Side-chain swaps in a minibinder against a secreted protein

The target is a secreted protein with this sequence: MLIKTTAAWLFTLGLACTTLSACAAQALQPDQVKPQGLSREQAQQVLEVALKHEDYKLGKPGVFIDGDLADENGNPPHPGYFDFSLGYNDPKAGATEYWGLFSVSTTTGDVWEINSCKRLTGPELKQLQGRIMSRTGKSLGDEKVQREGLGCDEEP

The starting minibinder has this sequence: ESDIVLAVFPFEVEIGGERYEFRVELIRDEENPEKPPRVKIAAEDGKPRSEIFYAIMYFLKYLRRR

This is the structural model for those sequences.
Amino acid sequence: MLIKTTAAWLFTLGLACTTLSACAAQALQPDQVKPQGLSREQAQQVLEVALKHEDYKLGKPGVFIDGDLADENGNPPHPGYFDFSLGYNDPKAGATEYWGLFSVSTTTGDVWEINSCKRLTGPELKQLQGRIMSRTGKSLGDEKVQREGLGCDEEP
Amino acid sequence: ESDIVLAVFPFEVEIGGERYEFRVELIRDEENPEKPPRVKIAAEDGKPRSEIFYAIMYFLKYLRRR
Repeated sequence: MLIKTTAAWLFTLGLACTTLSACAAQALQPDQVKPQGLSREQAQQVLEVALKHEDYKLGKPGVFIDGDLADENGNPPHPGYFDFSLGYNDPKAGATEYWGLFSVSTTTGDVWEINSCKRLTGPELKQLQGRIMSRTGKSLGDEKVQREGLGCDEEP
Repeated sequence: ESDIVLAVFPFEVEIGGERYEFRVELIRDEENPEKPPRVKIAAEDGKPRSEIFYAIMYFLKYLRRR
């Protein structure tokens, strides 16, 4: 039996509450973003802003975001993006219910749900993306090739 | 209570050289059809794994557009 994901699962649920949450709960300040782009933790903050606008119930007990997705070589599956799954653990059912797979651009903060190929929007997200792009010097046009790698340009 | 089960199927994946089979349900909330279908995954040992969700979602996305 493979149990290697248990610590990450418990870590995600246990740490949703407190440490440095004030930084995670607020829009990123421009000087926190490096010219080379977002860290994975910063990309998750961007995602959470987008998810709240879409009315995902992130505060529901058992809901988690998992950002440890990697390809067979340990690299992010979509270059230029961090990928996250959003899920809900129901321990009574012995099952996990996944609500989406999301990609966040490391240089623009552009956010896509890549199963349905929906680009996420919102006024708070747009402000945050503007701050990110100001710091990185990149635009949505600069990442066209990387965005095509999400596989959504082949979707109707 | 607006949920519709779109599909139920087994899904096999290999992790660390071991094969696993999961029961997968695709569920659509008809009150929010613009959101992606939810994916419910049950395993023999009952433990959820995001890697398996990722594999399932990529497989399903690829099939729908081919």

All structures and binding effects described here, however plausible, are computed predictions and have not been measured.

The first design swaps the binder's Arg49 to Phe. This loop arginine hydrogen-bonds through its backbone to target Tyr98. The swap is predicted to be damaging, and the starting sequence remains the baseline. No reliable binding arrangement emerges for the variant. A backbone bond does not in itself require arginine, so the original contact does not explain the setback.

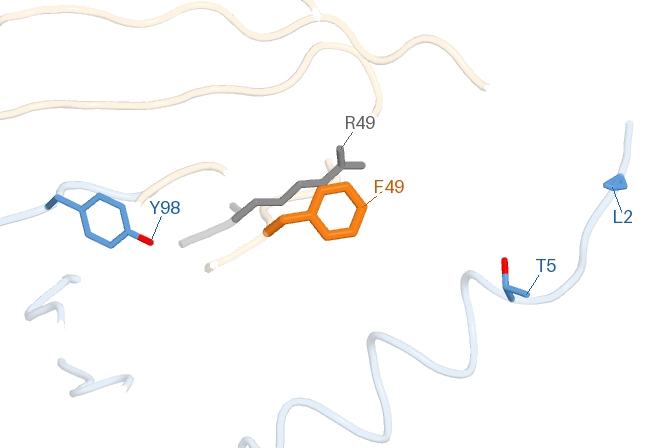
Arg49 to Phe with target Leu2, Thr5 and Tyr98, showing the old side chain in gray, the new one in orange and target residues in blue. Here and below, any dashes link polar atoms that lie close in one sampled model; the text goes by what most predictions agree on, which may be fewer bonds.

Next, Glu34 to Lys reverses the charge of a binder loop residue that only grazes target Lys118. The swap is predicted to be tolerated, with no real gain, and is not kept. The new lysine is just as marginal, suggesting that charge matters little at this distance. Contacts added elsewhere, including a hydrogen bond from binder Lys35 to the backbone of target Asp55, bring no net benefit.

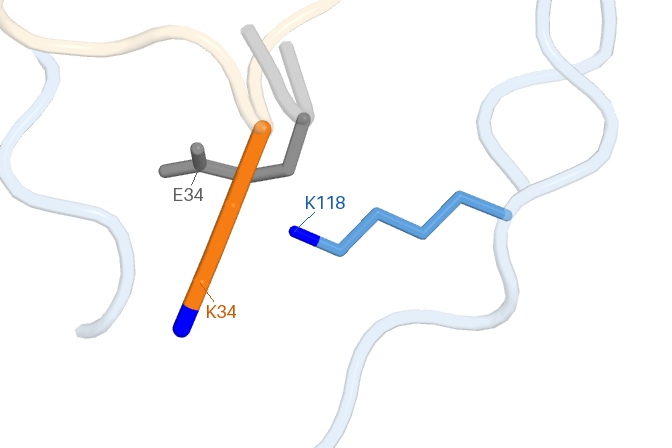
Glu34 to Lys beside target Lys118.

Tyr20 to Leu alters a residue in the binder's second strand that has no lasting contact with the target. This design underperforms badly in silico and is dropped. The complex can no longer be modelled with confidence. One possibility is that the tyrosine ring supports the binder's own fold, on which the interface depends.

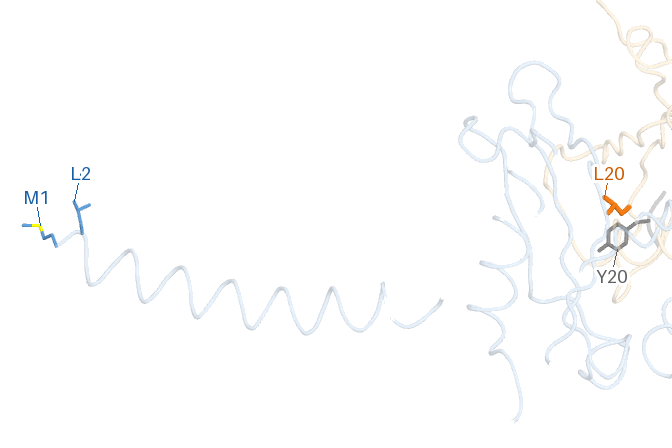
Tyr20 to Leu with target Met1 and Leu2.

In the binder's third strand, Arg38 forms a salt bridge with target Glu97 and rests against target Trp99. Swapping Arg38 to Ala is predicted to be neutral, so the baseline stands. Alanine keeps only a packing contact with Glu97, while binder Tyr54 gains one with target His78. The salt bridge appears dispensable, perhaps because pairing charges at a surface barely repays the cost of stripping away their water.

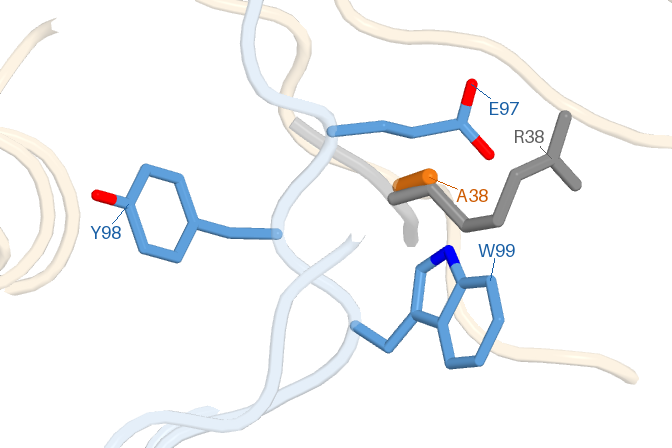
Arg38 to Ala with target Glu97, Tyr98 and Trp99.

Asp3 to Leu changes a residue in the binder's first strand that makes no steady contact with the target. The design outperforms the baseline by a wide margin in silico and replaces it. Leucine does not engage the target either, and binder Tyr54 loses its packing against target Leu69, so the contacts do not account for the gain. Leucine generally suits a strand better than aspartate does and may steady the fold.

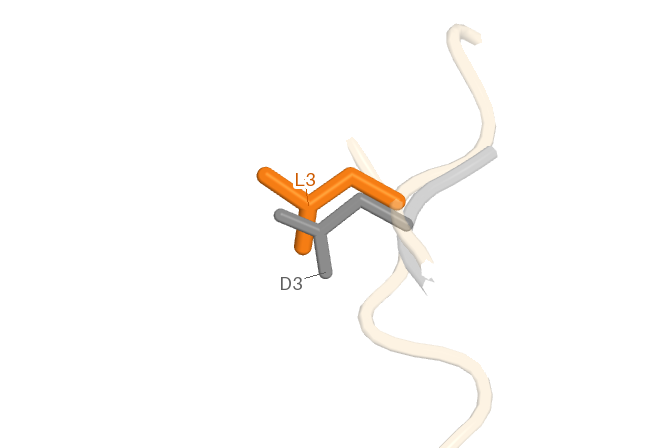
Asp3 to Leu, with no target residue near enough to be drawn.

The next design combines the binder swaps Pro36 to Ala, Arg38 to Met and Ala42 to Leu. The loop proline lies against target Glu113, the arginine engages target Glu97 and Trp99, and the third-strand alanine brushes target Gly94 and Ala95. Together the swaps are predicted to be severely damaging, and all are discarded. The binder shifts on the target. Ala36 touches target Glu113 and Asn115, Met38 retains only Trp99, Leu42 stays peripheral, and binder Ala43 gains a backbone bond to target Gly94. Losing proline's rigidity could contribute, but no single swap can be blamed.

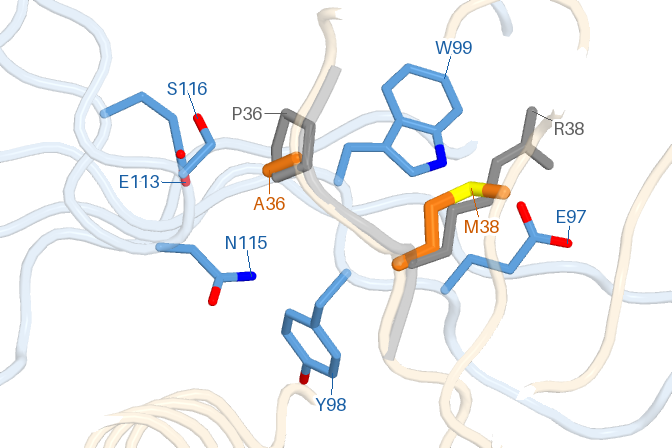
Pro36 to Ala and Arg38 to Met near target Glu97, Trp99, Glu113 and Asn115, with the old binder overlaid on the new pose.

Lys35 to Ile replaces a binder loop residue that hydrogen-bonds to the backbone of target Glu54 and lies against target Tyr56. The design falls far short of the baseline in silico and is set aside. Its placement on the target becomes uncertain. Isoleucine is short, branched and lacks an amino group, so it probably cannot reproduce lysine's pairing of long reach with a polar tip.

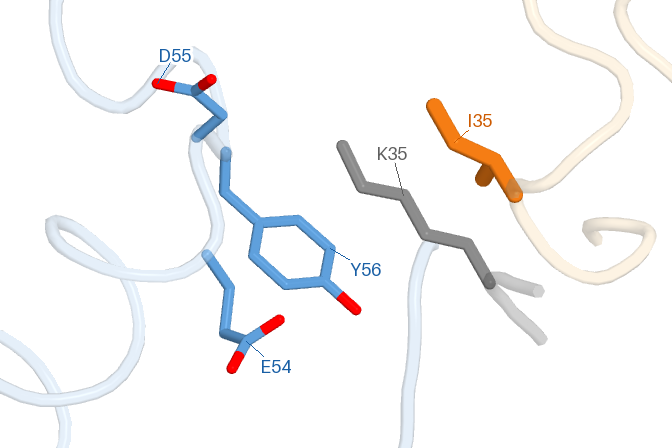
Lys35 to Ile with target Glu54, Asp55 and Tyr56.

Another design brings together Gly16 to Asp, Arg38 to Ile and Lys61 to Arg in the binder. Gly16 is a loop residue without steady target contact, Arg38 meets target Glu97 and Trp99, and Lys61, in the helix, hydrogen-bonds to the backbones of target Ile114 and Leu150. The combination is predicted to be advantageous and becomes the baseline. Asp16 remains uninvolved, and Ile38 packs against Glu97 and Trp99 without a salt bridge. Arg61 keeps the lysine's hydrogen bonds and also bonds to and rests on target Gly151. Binder Tyr54 regains target Leu69 and hydrogen-bonds to target His78, while binder Ser50 loses packing with target Asp66. Arginine's broad tip suits a cluster of backbone carbonyls, and isoleucine suits a strand, but the credit cannot be divided among the swaps.

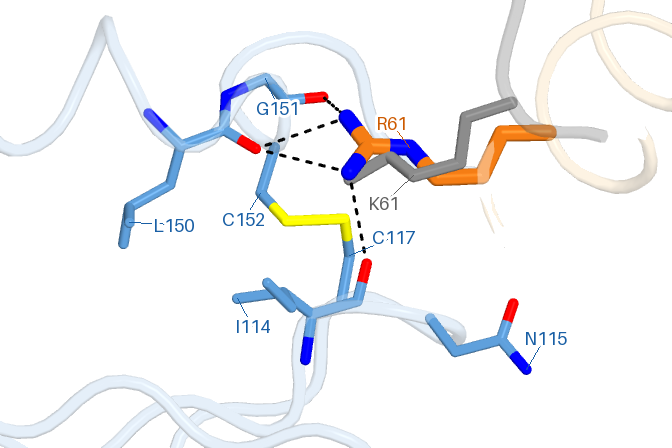
Lys61 to Arg with target Ile114, Asn115, Leu150 and Gly151.

Met57, in the binder's helix, sits against target Leu101, Ile114 and Asn115. With Met57 to Val, the design outperforms the baseline in silico, and the swap is carried forward. Valine keeps Leu101 and Asn115 but gives up Ile114, and binder Tyr54 loses a hydrogen bond to target Asp83. These losses do not explain an improvement, though a compact side chain may settle here with less loss of freedom than flexible methionine.

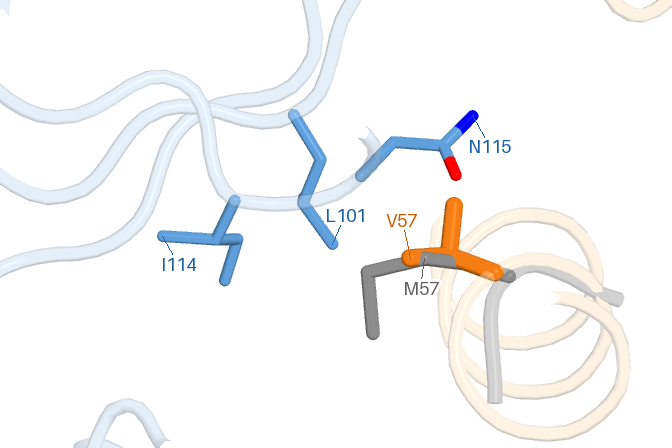
Met57 to Val with target Leu101, Ile114 and Asn115.

Farther along the binder's helix, Leu60 to Tyr replaces a residue that only skims target Asn115. This is predicted to be damaging and is not adopted. Tyrosine finds no steady partner, and binder Arg64 loses its hydrogen bonds to the backbone and side chain of Asn115. The larger ring may disturb the arginine one helical turn away.

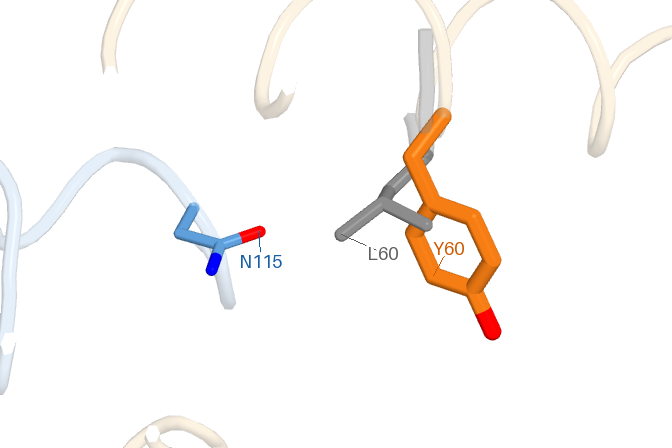
Leu60 to Tyr beside target Asn115.

Arg61 to Thr shortens the binder side chain that bonds to the backbones of target Ile114, Leu150 and Gly151 and packs against target Asn115 and Gly151. The design underperforms in silico, so arginine stays. Threonine merely brushes Ile114 and Asn115, and renewed packing of binder Ser50 against target Asp66 does not compensate. Both lysine and arginine reach the target backbone from here, which suggests that the position needs a long hydrogen-bond donor.

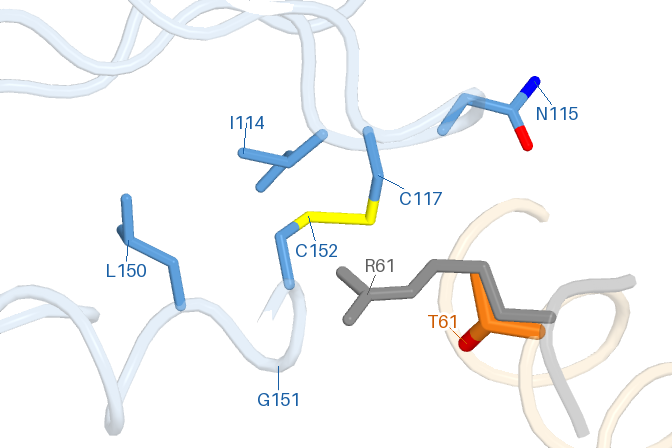
Arg61 to Thr with target Ile114, Asn115, Leu150 and Gly151.

Binder Ile41, in the third strand, pairs backbone to backbone with target Thr96 and leans on target Tyr98. Ile41 to Met is predicted to be tolerated, leaving the baseline unchanged. Methionine preserves both interactions, and binder Arg49 recovers its backbone bond to Tyr98. Strand pairing uses main-chain atoms, so another nonpolar side chain of similar size can plausibly serve.

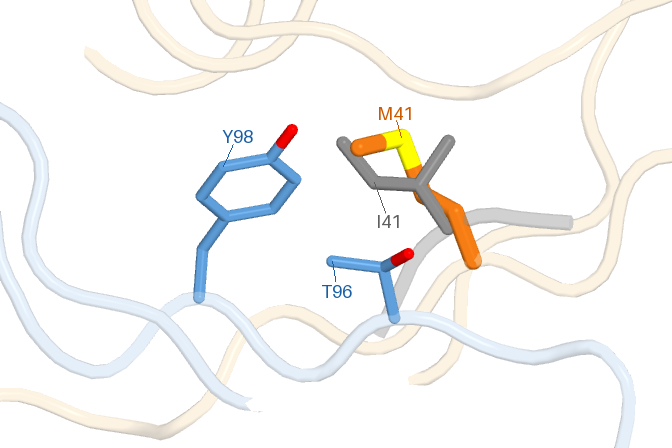
Ile41 to Met with target Thr96 and Tyr98.

Glu51 to Arg reverses a charge in the binder's helix, at a residue in faint contact with target Asp68 and Leu69. The prediction is that the swap is highly damaging, and it is rejected. No dependable model of the complex results. The nearby aspartate would seem to welcome a positive charge, so the contacts offer no explanation, and the glutamate may matter within the binder itself.

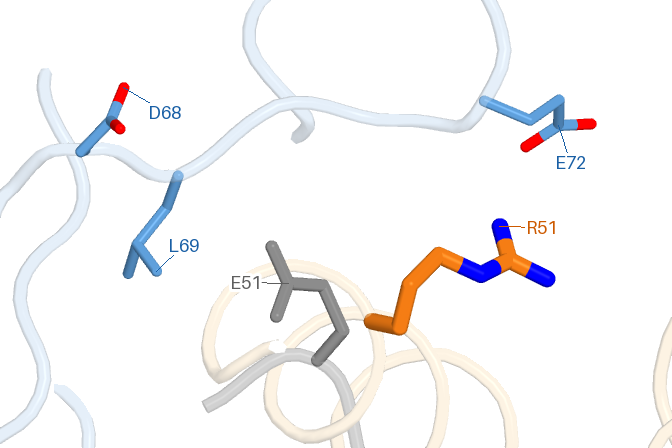
Glu51 to Arg with target Asp68, Leu69 and Glu72.

The binder loop leading into the helix then receives Ala43 to Gly, Asp45 to Leu and Arg49 to Tyr. In the baseline, Ala43 grazes target Gly94, Asp45 has no steady partner, and Arg49 only just meets target Tyr98. The design matches the baseline in silico and is not retained. Tyr49 packs against Tyr98, while Gly43 and Leu45 add nothing. An aromatic ring can therefore be accommodated at position 49 in this setting, so the earlier phenylalanine result is no general rule.

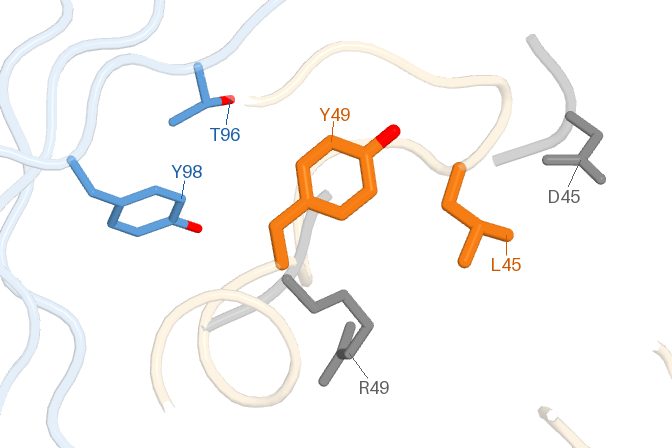
Arg49 to Tyr and Asp45 to Leu with target Thr96 and Tyr98.

Ala42 to Ser adds a hydroxyl to a binder strand residue that now rests on target Ala95. The predicted effect is neutral, and alanine stays. Serine makes the same contact, and binder Arg49 again bonds through its backbone to target Tyr98. Either small side chain seems adequate.

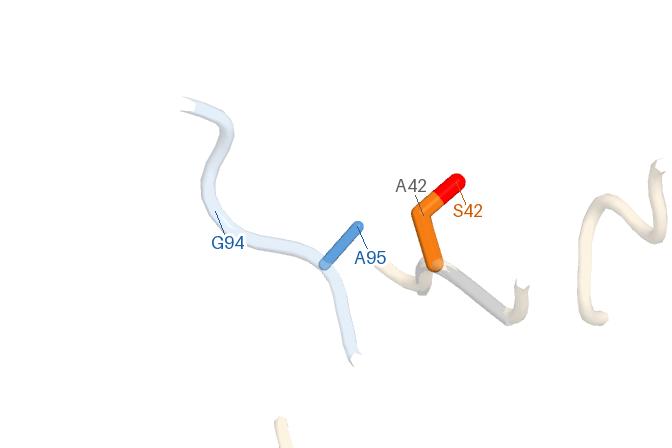
Ala42 to Ser with target Gly94 and Ala95.

The following design carries the binder swaps Ile41 to Leu, Ser50 to Asp and Phe53 to Tyr. Ile41 meets target Thr96 and Tyr98. In the helix, Ser50 hydrogen-bonds to target Asp66 and Ser85 and touches target Leu69, while Phe53 lies across target Ser85, Tyr98, Gly100 and Leu101. The set is predicted to be tolerated but is not carried forward. Leu41 behaves like isoleucine. Tyr53 keeps the ring's packing and adds hydrogen bonds to the backbones of Gly100 and Leu101. Asp50 holds on to Ser85 and Leu69 but places its negative charge beside Asp66. The new bonds and the repulsion may cancel, although neither is tested alone.

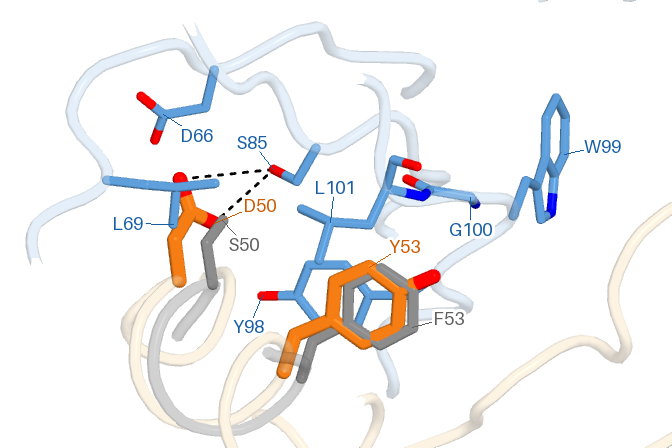
Phe53 to Tyr and Ser50 to Asp with target Asp66, Ser85, Tyr98, Gly100 and Leu101.

Pro37 to Gln changes a binder loop residue at the fringe of target Tyr98, Asn115 and Ser116. The design runs level with the baseline in silico and is passed over. Glutamine only brushes Tyr98 and Asn115, and this proline's rigidity appears not to be essential.

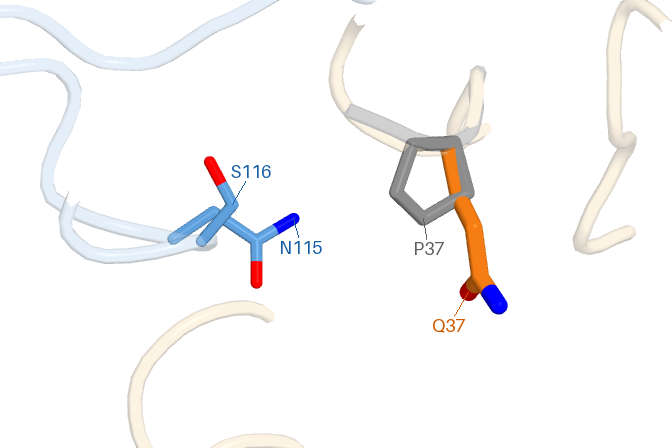
Pro37 to Gln with target Asn115 and Ser116.

In the binder's third strand, Lys40 lies along target Ala95 and Glu97. Lys40 to Arg is predicted to make no real difference, and lysine is kept. Arginine packs against the same residues without forming a salt bridge, so the long stem common to both probably does the work.

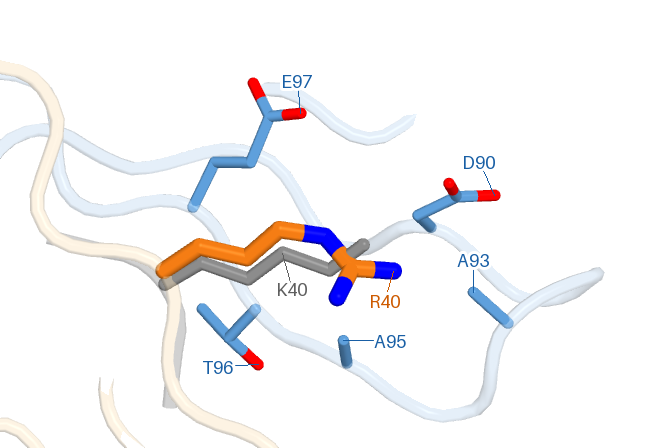
Lys40 to Arg with target Asp90, Ala95, Thr96 and Glu97.

Another design joins Val39 to Leu, Pro48 to Ser and Phe53 to Trp in the binder. Strand residue Val39 pairs with the backbone of target Tyr98, loop residue Pro48 rests on target Thr96, and Phe53 covers target Ser85, Tyr98, Gly100 and Leu101. The design underperforms heavily in silico and is discarded. The binder moves, and although Leu39 keeps the strand pairing, Ser48 loses contact and Trp53 touches only Thr96 and Tyr98. Binder Ser50 lets go of target Asp66, Leu69 and Ser85, while binder Tyr54 moves onto Asp66 and binder Val57 onto Tyr98. Tryptophan may be too bulky for a site that takes phenylalanine or tyrosine, though the other swaps could share the blame.

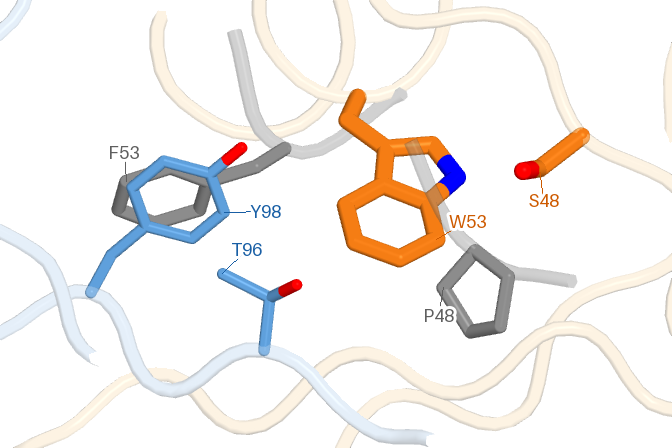
Phe53 to Trp and Pro48 to Ser with target Thr96 and Tyr98, with the old binder overlaid on the new pose.

The best design overall carries Asp3 to Leu, Gly16 to Asp, Arg38 to Ile, Met57 to Val and Lys61 to Arg. It far outperforms the starting binder in silico, and its interface is modelled with confidence.

Its sequence is: ESLIVLAVFPFEVEIDGERYEFRVELIRDEENPEKPPIVKIAAEDGKPRSEIFYAIVYFLRYLRRR

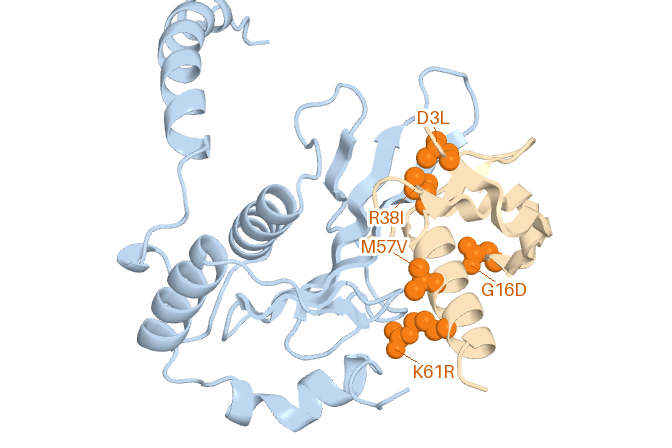
The whole final complex, with the target in pale blue, the binder in pale orange and side chains that differ from the start as orange spheres.

Against this target, the predictions favor a binder that presents a strand and a helix together. Binder positions 39 and 41 pair with the backbones of target Tyr98 and Thr96, and position 41 accepts isoleucine, methionine or leucine. Binder position 38 needs no positive charge, position 40 takes lysine or arginine, and small residues suffice at 42. In the preceding loop, Lys35 is favored for reaching target Glu54 and Tyr56.

On the binder's helix, the models favor a small polar residue at 50 facing target Asp66 and Ser85, a phenylalanine-sized ring at 53 over target Tyr98 and Gly100, and compact valine at 57 against target Leu101. Position 61 calls for a long donor such as arginine to reach the backbones of target Ile114, Leu150 and Gly151. The best design also sets Tyr54 and Tyr58 against target His78, Arg64 against target Asn115 and Arg65 against target Glu154, though these binder residues are never varied.

The predictions argue against isoleucine at binder position 35, phenylalanine at 49, tyrosine at 60 and a short side chain at 61, and less conclusively against tryptophan at 53 or removing the prolines at 36 and 48. They also reward attention to residues with little or no target contact, favoring leucine at binder position 3 while keeping Tyr20 and Glu51.